Reading mutations in a minibinder interface

The target is the outer membrane receptor for ferrienterochelin and colicins from Capnocytophaga, possibly just one domain of it.

Target sequence: MKTIITFLCLFIIGTVSAQRKPIAALVVLDSIPLVEPQLRELALNVLDPEKIKSIKVFTGAEATDKYGDLAKEGVIVITLKPSKKKAFDKKSEKIYHPLYILDSVPLFDAKLKKVILENIDRHRVKKIEKLETKAAAKYGDAAKNGVINIELKPQKAKKQNLKDKETIFLR

Starting binder sequence: MILFAEPENVKFSFSKKGKIDLVELYRIRDENGDDYLVLELIIRERDDDGDEFVRRIKILVPLNPDVPNTVEFIFDD

Modelled complex:
Amino acid sequence: MKTIITFLCLFIIGTVSAQRKPIAALVVLDSIPLVEPQLRELALNVLDPEKIKSIKVFTGAEATDKYGDLAKEGVIVITLKPSKKKAFDKKSEKIYHPLYILDSVPLFDAKLKKVILENIDRHRVKKIEKLETKAAAKYGDAAKNGVINIELKPQKAKKQNLKDKETIFLR
Amino acid sequence: MILFAEPENVKFSFSKKGKIDLVELYRIRDENGDDYLVLELIIRERDDDGDEFVRRIKILVPLNPDVPNTVEFIFDD
């Protein structure tokens, strides 16, 4: 009676083979709402995980009261650690305002561009190149100061030969 | 190992001994049709013998509009 009840509860949980679906929750990165779905997925895939100070997830009326209808399926707030000086883009930001293309996604918002470029996982970067005038022309006026393309490495499983210890938290 | 968290206002702190290798966020639906927001953390740690291992942490947050849920993860410096 004692041990059997506990075992049955664990048995009911069983392996859930549910399909992963794209998140519809609003992602807020360092106080910047990522309204476009491409930006959500890009930010989550390219940020240096060691730069993350906290991740807060909340749902329900608290989310919609603060962020409106965009947060009807919840909010994920990512707060970054204080940024230290980065050589990557600091001086080019002051002199030029080029358009950055990151993994085929243009970064039009200046605040978001700064946050992403300062906190990008540098090991994910395959190549940084300035686009030639002809290739840059398709971006219109946003490309008037040049276009910098950042190509990313394919995302890989990083934990190939290490032991796995899995912990699952259910709410 | 499956751990049950309190329904709301839960904070988790992780030792700075571990390095975060991957963060994934996605949605799943269980057999009962209930949706969950899943935060998956993959953390590289060292045990007391200095051997590296990977800790996989999955947090399932129910998408229930009637009950607000708040979970906060704080990573130590």
């Amino acid at each position: 009676m004692k041990t059997i009840i506990t075992f049955l509860c664990l048995f009911i949980i069983g392996t859930v083979s549910a399909q992963r679906k794209p998140i519809a929750a609003l992602v807020v990165l360092d106080s910047i709402p990522l309204v476009e779905p491409q930006l959500r997925e890009l930010a989550l895939n390219v940020l240096d995980p060691e730069k993350i100070k906290s991740i807060k997830v909340f749902t329900g009326a608290e989310a919609t009261d603060k962020y409106g209808d965009l947060a009807k399926e919840g909010v994920i707030v990512i707060t970054l650690k204080p940024s230290k000086k980065k050589a990557f883009d600091k001086k080019s930001e002051k002199i030029y305002h080029p358009l950055y293309i990151l993994d085929s996604v243009p970064l039009f918002d200046a605040k978001l561009k700064k946050v992403i470029l300062e906190n990008i996982d540098r090991h994910r970067v395959k190549k940084i190149e300035k686009l030639e005038t002809k290739a840059a022309a398709k971006y219109g006026d946003a490309a008037k100061n040049g276009v910098i393309n950042i190509e990313l490495k394919p995302q890989k499983a990083k934990k190939q030969n290490l032991k796995d210890k899995e912990t699952i938290f259910l709410r | 190992m499956i751990l049950f968290a309190e329904p709301e206002n839960v904070k988790f702190s992780f030792s700075k001994k571990g390095k975060i290798d991957l963060v994934e966020l996605y949605r799943i639906r269980d057999e009962n049709g209930d949706d969950y927001l899943v935060l998956e953390l993959i953390i590289r740690e060292r045990d007391d013998d200095g051997d590296e291992f990977v800790r996989r942490i999955k947090i399932l947050v129910p998408l229930n509009p009637d009950v607000p849920n708040t979970v906060e993860f704080i990573f130590d410096d």

All structures and effects described here come from computer prediction rather than measurement, and real binding may differ.

The first variant changes the binder's tyrosine 26 to isoleucine and glutamate 72 to phenylalanine. Tyr26, in the third strand, lies against the target's Arg20, and Glu72, in the sixth, against the target's Lys56. Together the mutations make for a far worse predicted binder. The model cannot place it reliably, so there are no new contacts to read. Either removing a ring beside arginine or removing a negative charge beside lysine could be responsible. The starting sequence remains the working design.

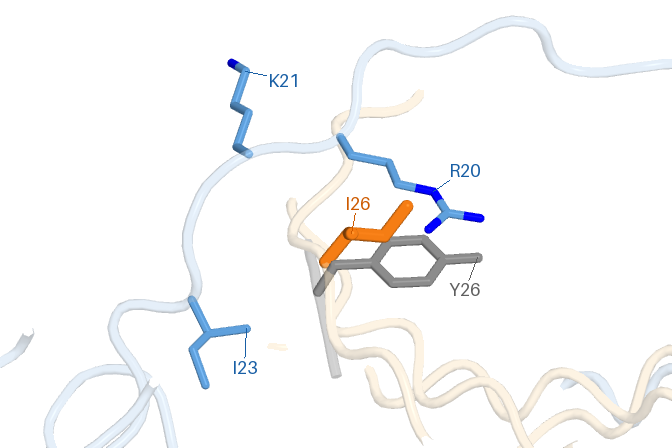
Tyrosine 26 to isoleucine, overlaid on the earlier pose near the target's Arg20, Lys21 and Ile23, with the old side chain gray, the new one orange and target residues blue. Dashes in these pictures mark polar contacts in a single prediction; only those that persist from model to model count as bonds in the text.

The next variant changes tyrosine 26 to histidine and leucine 60 to isoleucine. Tyr26 meets the target's Arg20, while Leu60, in the fifth strand, touches the target's Leu170 and forms backbone hydrogen bonds with Phe169 and Arg171. According to the prediction, this variant binds worse than the working design. Its placement is again uncertain. Histidine's smaller, more polar ring may suit arginine poorly, but the two mutations cannot be separated, and neither is kept.

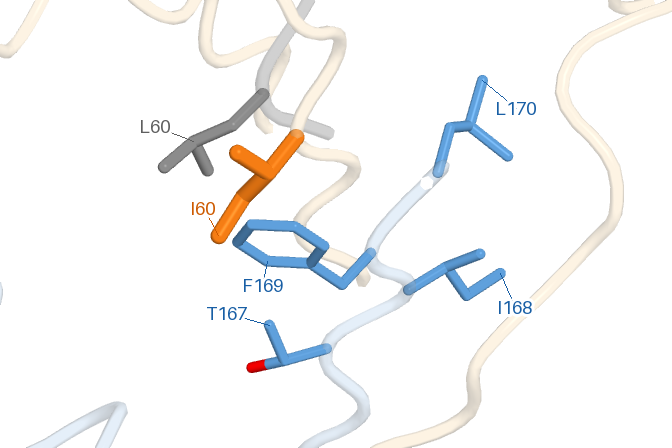
Leucine 60 to isoleucine, with the target's Thr167, Ile168, Phe169 and Leu170.

Now leucine 39 goes to phenylalanine and isoleucine 74 to valine. Leu39, in the fourth strand, rests on the target's Ile55, and Ile74, in the sixth, only grazes the target's Lys53 and Ser54. Of the two designs, neither is clearly the better predicted binder. The new residues keep the same partners, although the pose shifts and the binder's first strand pairs differently with the target. These hydrophobic exchanges seem tolerated, but the working design stays as it is.

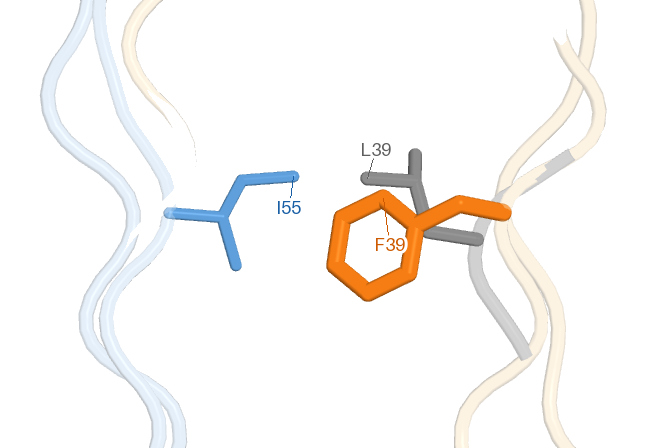
Leucine 39 to phenylalanine beside the target's Ile55, with the old binder overlaid on the new pose.

Leucine 60 to phenylalanine alters the residue that touches the target's Leu170 and pairs with the backbone of Phe169 and Arg171. Predicted affinity stands about level with that of the working design. Phe60 touches the target's Ile13, Thr167 and Phe169, and its backbone bonds move to Ile168 and Leu170. Strand pairing uses main-chain atoms, which may explain how it can slide by a residue at little cost. The mutation is not carried forward.

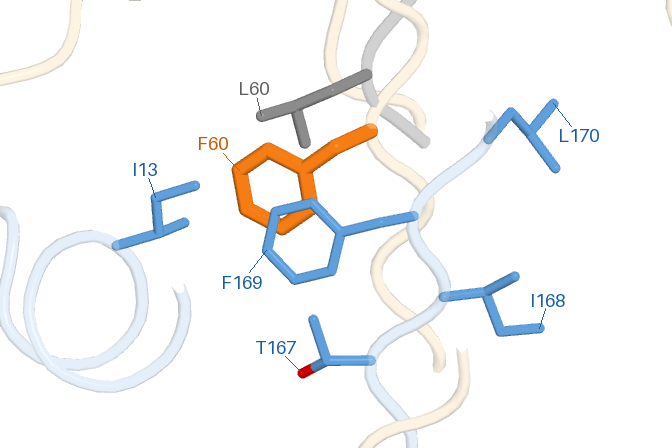
Leucine 60 to phenylalanine, with the target's Ile13 and Thr167 through Leu170.

Proline 68 to threonine falls in the loop before the sixth strand, where proline just brushes the target's Thr59. Set against the working design, the variant is predicted to bind tighter. Thr68 hydrogen-bonds to the backbone of the target's Ala61, and the binder's Asn69 trades a hydrogen bond with Arg171 for one with Thr59. Unlike proline, threonine can donate hydrogen bonds, which probably helps secure this loop. Thr68 enters the working design.

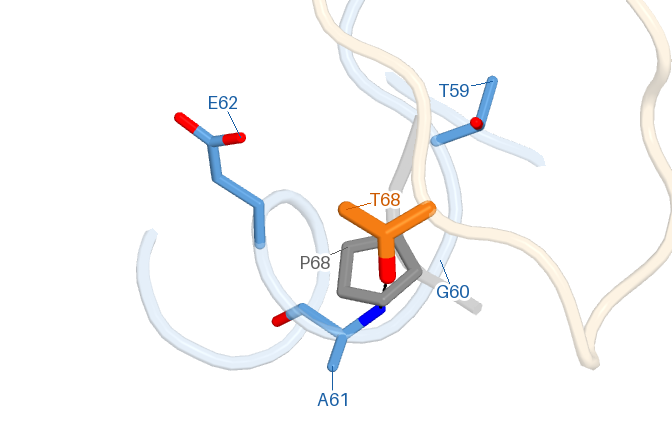
Proline 68 to threonine, with the target's Thr59, Gly60, Ala61 and Glu62.

Next come isoleucine 2 to leucine and phenylalanine 75 to tryptophan. In the current model, Ile2 of the first strand touches the target's Phe169. Phe75, in the sixth, lies against the target's Ile52 and Ile55 and pairs with the backbone of Lys53. In the prediction, the pair seems to hurt binding. Leu2 meets Thr167 instead, and Trp75 keeps the backbone bond but loses both isoleucines. Tryptophan may be too large for that patch, though either mutation could carry the cost. Both are dropped.

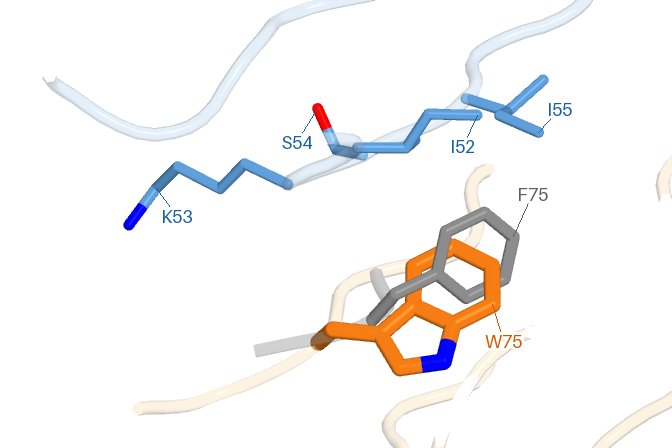
Phenylalanine 75 to tryptophan, with the target's Ile52, Lys53, Ser54 and Ile55.

Another variant changes isoleucine 20 to histidine and isoleucine 59 to tryptophan. Ile20, in the third strand, touches the target's Pro49 and bonds through its backbone to Glu50. Ile59, in the fifth, has no consistent target partner at this stage. Against the target, these mutations make for a worse predicted binder. Trp59 reaches the target's Leu170, but His20 holds no lasting contact. Lost hydrophobic contact at 20 and crowding at 59 are both plausible causes, and the working design is unchanged.

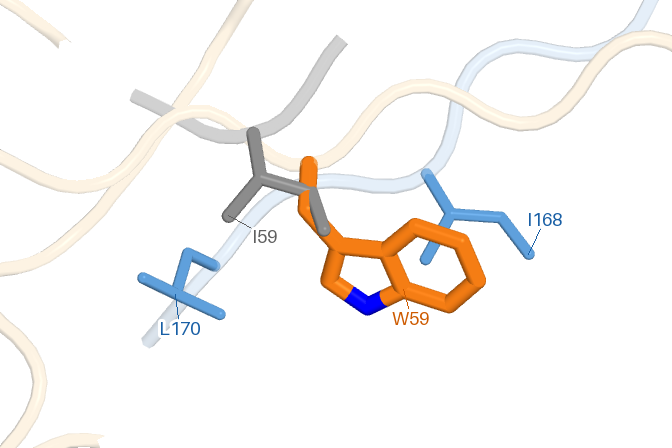
Isoleucine 59 to tryptophan, with the target's Ile168 and Leu170.

Phenylalanine 4 to leucine and tyrosine 26 to leucine each replace a ring beside a target arginine: Phe4, in the first strand, touches Arg171, and Tyr26 touches Arg20. According to the prediction, the variant binds far worse than the working design. No dependable pose emerges. An aromatic face can attract arginine's flat, charged group in a way leucine cannot, which may matter at either position. Neither mutation is kept.

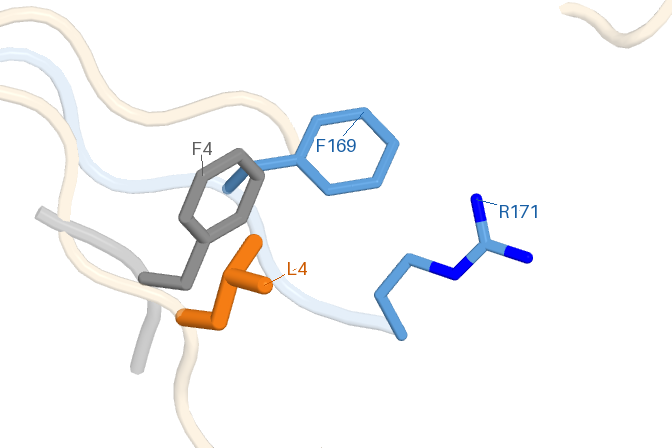
Phenylalanine 4 to leucine, with the target's Phe169 and Arg171.

Now isoleucine 20 goes to leucine and valine 71 to isoleucine. Ile20 meets the target's Pro49 and Glu50, while Val71, in the sixth strand, pairs with the backbone of the target's Val57. Of the two designs, the better predicted binder is the variant. Leu20 gives up the Glu50 bond but touches both Pro49 and Ile52. Ile71 keeps its backbone pairing and adds side-chain contact with Val57 and Leu170. Fuller hydrophobic contact is the likely reason, though neither mutation can be credited alone. Both join the working design.

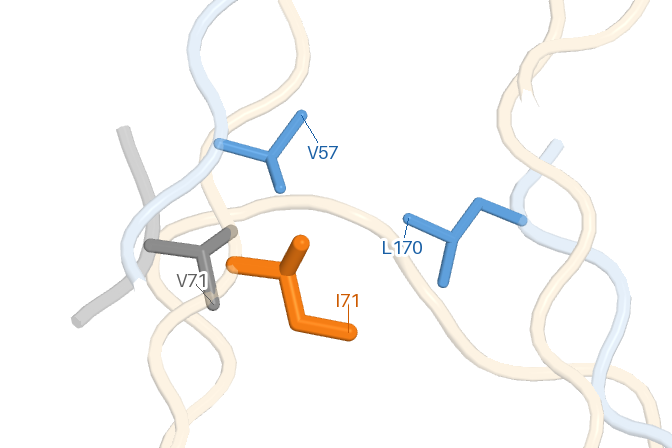
Valine 71 to isoleucine, with the target's Val57 and Leu170.

Leucine 41 to arginine changes a fourth-strand residue that only skims the target's Ile55. Predicted affinity stands far below that of the working design. Arg41 finds no regular partner, and the binder's first strand loses backbone bonds to the target's Thr167 and Phe169. A charge in hydrophobic surroundings may disturb the binder's own sheet, so a residue with little target contact can still matter. Leu41 stays.

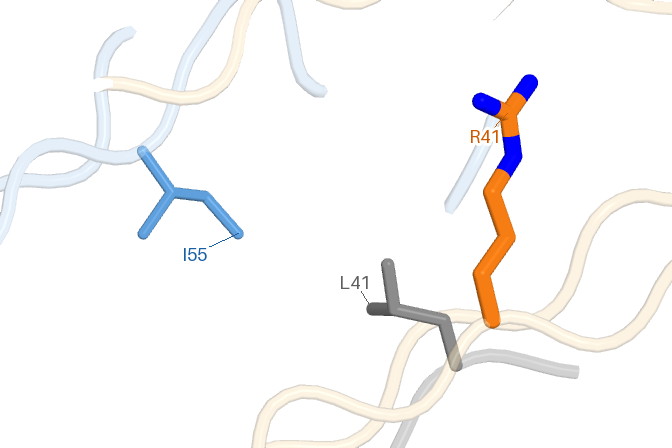
Leucine 41 to arginine, beside the target's Ile55.

Tyrosine 26 to phenylalanine removes only the hydroxyl from the ring that meets the target's Arg20. So, the variant versus the working design: they are predicted to bind about the same. Phe26 still lies against Arg20, suggesting that the hydroxyl contributes little. The working design keeps its tyrosine.

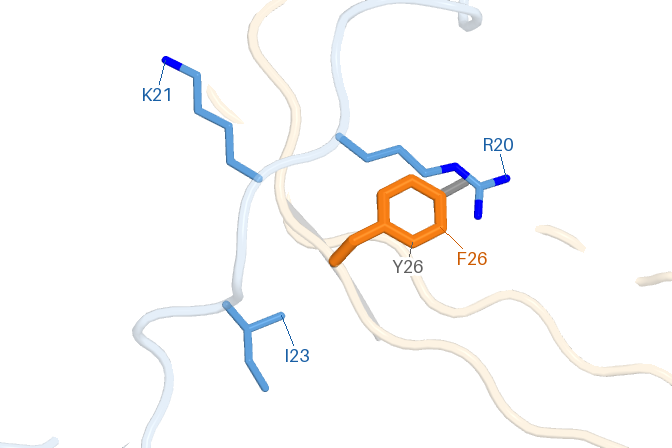
Tyrosine 26 to phenylalanine, with the target's Arg20, Lys21 and Ile23.

Leucine 25 to isoleucine reshapes a third-strand side chain that contacts the target's Ile23, Leu44 and Ile76. In the prediction, this seems to help binding. Ile25 retains Leu44 and Ile76 but not Ile23. Elsewhere, the binder's Leu39 gains the target's Val57 and its Phe4 loses Arg171. These contacts do not readily explain the gain, but isoleucine's preference for strands may steady the sheet. Ile25 is carried forward.

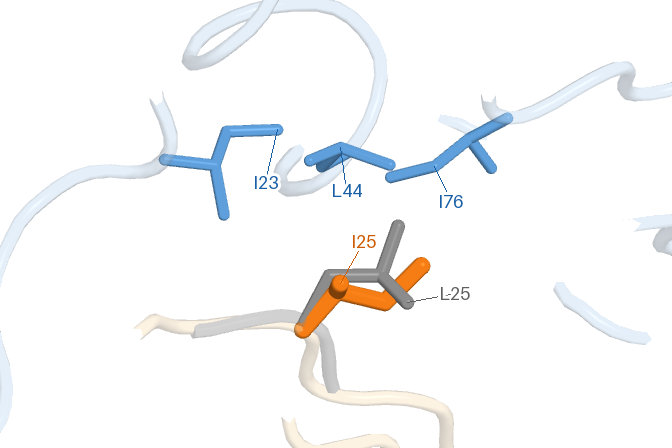
Leucine 25 to isoleucine, with the target's Ile23, Leu44 and Ile76.

The next pair is isoleucine 42 to lysine and asparagine 69 to alanine. Ile42, in the fourth strand, has no persistent target contact. Asn69, in the sixth, bonds through its backbone to the target's Thr59 and touches Leu170. Against the target, the pair makes for a better predicted binder. Lys42 lies along the target's Gln160 and hydrogen-bonds to it, while Ala69 keeps the backbone bonds and sits against Thr59. A long polar side chain at 42 and a compact one at 69 could each help. Both enter the working design.

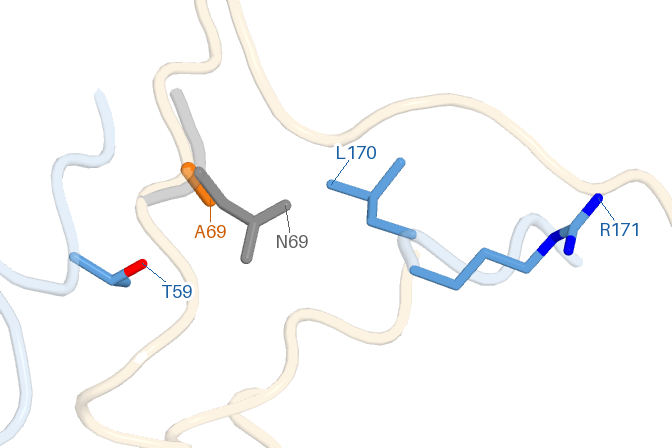
Asparagine 69 to alanine, with the target's Thr59, Leu170 and Arg171.

Isoleucine 59 to tyrosine replaces a residue that now touches the target's Ile168 and Leu170. According to the prediction, the variant binds far worse than the working design. Tyr59 contacts Phe169 instead, and the binder's Met1 loses its backbone bonds to the target's Lys165 and Thr167. A bulky ring probably displaces this target strand, a reading consistent with the earlier variant containing Trp59. Ile59 remains.

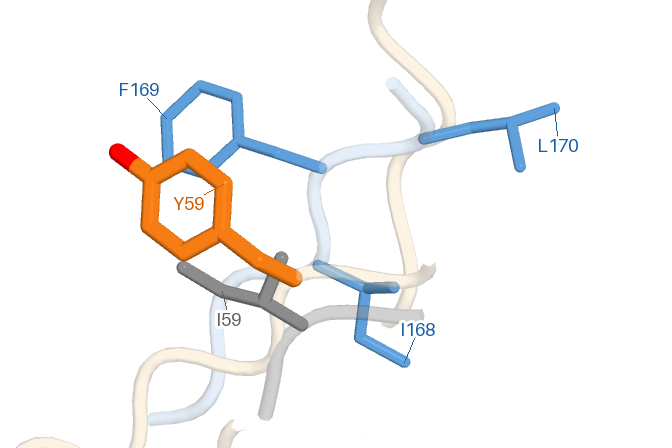
Isoleucine 59 to tyrosine, with the target's Ile168, Phe169 and Leu170.

Now phenylalanine 53 goes to tyrosine and leucine 63 to glutamate. Phe53, in the fifth strand, rests against the target's Asn161 and Lys163, and Leu63, in a loop, lies at the fringe of the target's Thr59 and Glu73. Of the two designs, the better predicted binder is the working design, by a wide margin. Tyr53 keeps no stable contact, Glu63 brings a negative charge near Glu73, and the binder's Lys42 loses Gln160. Charge repulsion and a loosened fifth strand may both contribute. Neither mutation is kept.

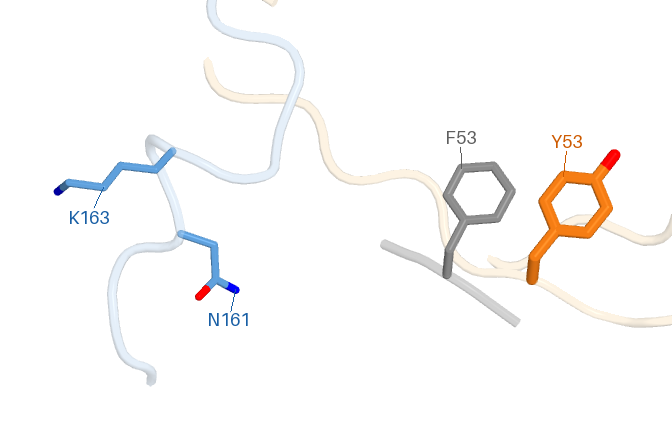
Phenylalanine 53 to tyrosine, with the target's Asn161 and Lys163.

Tyrosine 26 to methionine puts a flexible chain in place of the ring that meets the target's Arg20. Predicted affinity stands far below that of the working design, which keeps Tyr26. Met26 hardly reaches Arg20 or Ile23, and the binder's Glu24 and Glu40 both lose their salt bridges to Arg20. The ring probably holds the arginine where these glutamates can engage it. This fits the tolerance of phenylalanine and the poorer predictions for the pairs containing isoleucine, histidine or leucine here.

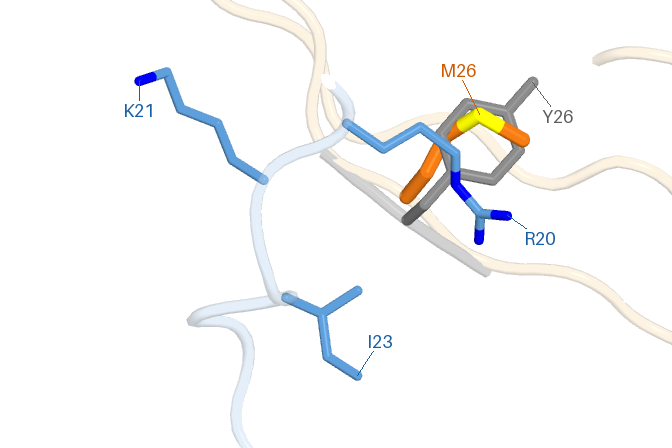
Tyrosine 26 to methionine, with the target's Arg20, Lys21 and Ile23.

The best design overall carries Leu20, Ile25, Lys42, Thr68, Ala69 and Ile71. It is predicted to bind far better than the start, and its interface is modelled with confidence.

Final binder sequence: MILFAEPENVKFSFSKKGKLDLVEIYRIRDENGDDYLVLELKIRERDDDGDEFVRRIKILVPLNPDVTATIEFIFDD

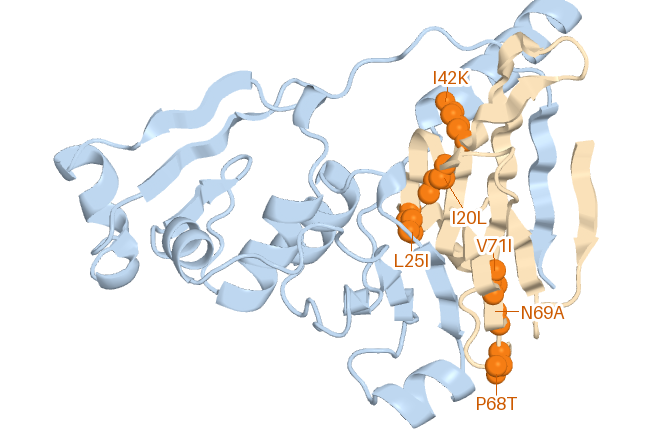
The final complex, with the target pale blue, the binder pale orange and side chains that differ from the start as orange spheres.

The predictions favor a binder that pairs backbone to backbone with the target's strands, using its first and fifth strands along Asn161 to Arg171 and its sixth along Lys53 to Thr59. They favor aliphatic side chains at binder position 20 for the target's Pro49 and Ile52, at 25 for Leu44 and Ile76, at 59 for Ile168 and Leu170, and at 71 for Val57 and Leu170. Position 26 does best with tyrosine or phenylalanine against the target's Arg20, supported by the binder's Glu24 and Glu40. Threonine at 68 suits the target's Ala61 backbone, and lysine at 42, reaching Gln160, is favored together with alanine at 69.

The predictions disfavor losing the ring at binder position 26, putting arginine at 41 or placing a large aromatic at 59. With less certainty, because the mutations came in pairs, they also favor keeping phenylalanine at 4, 53 and 75 and keeping negative charge at 63 away from the target's Glu73.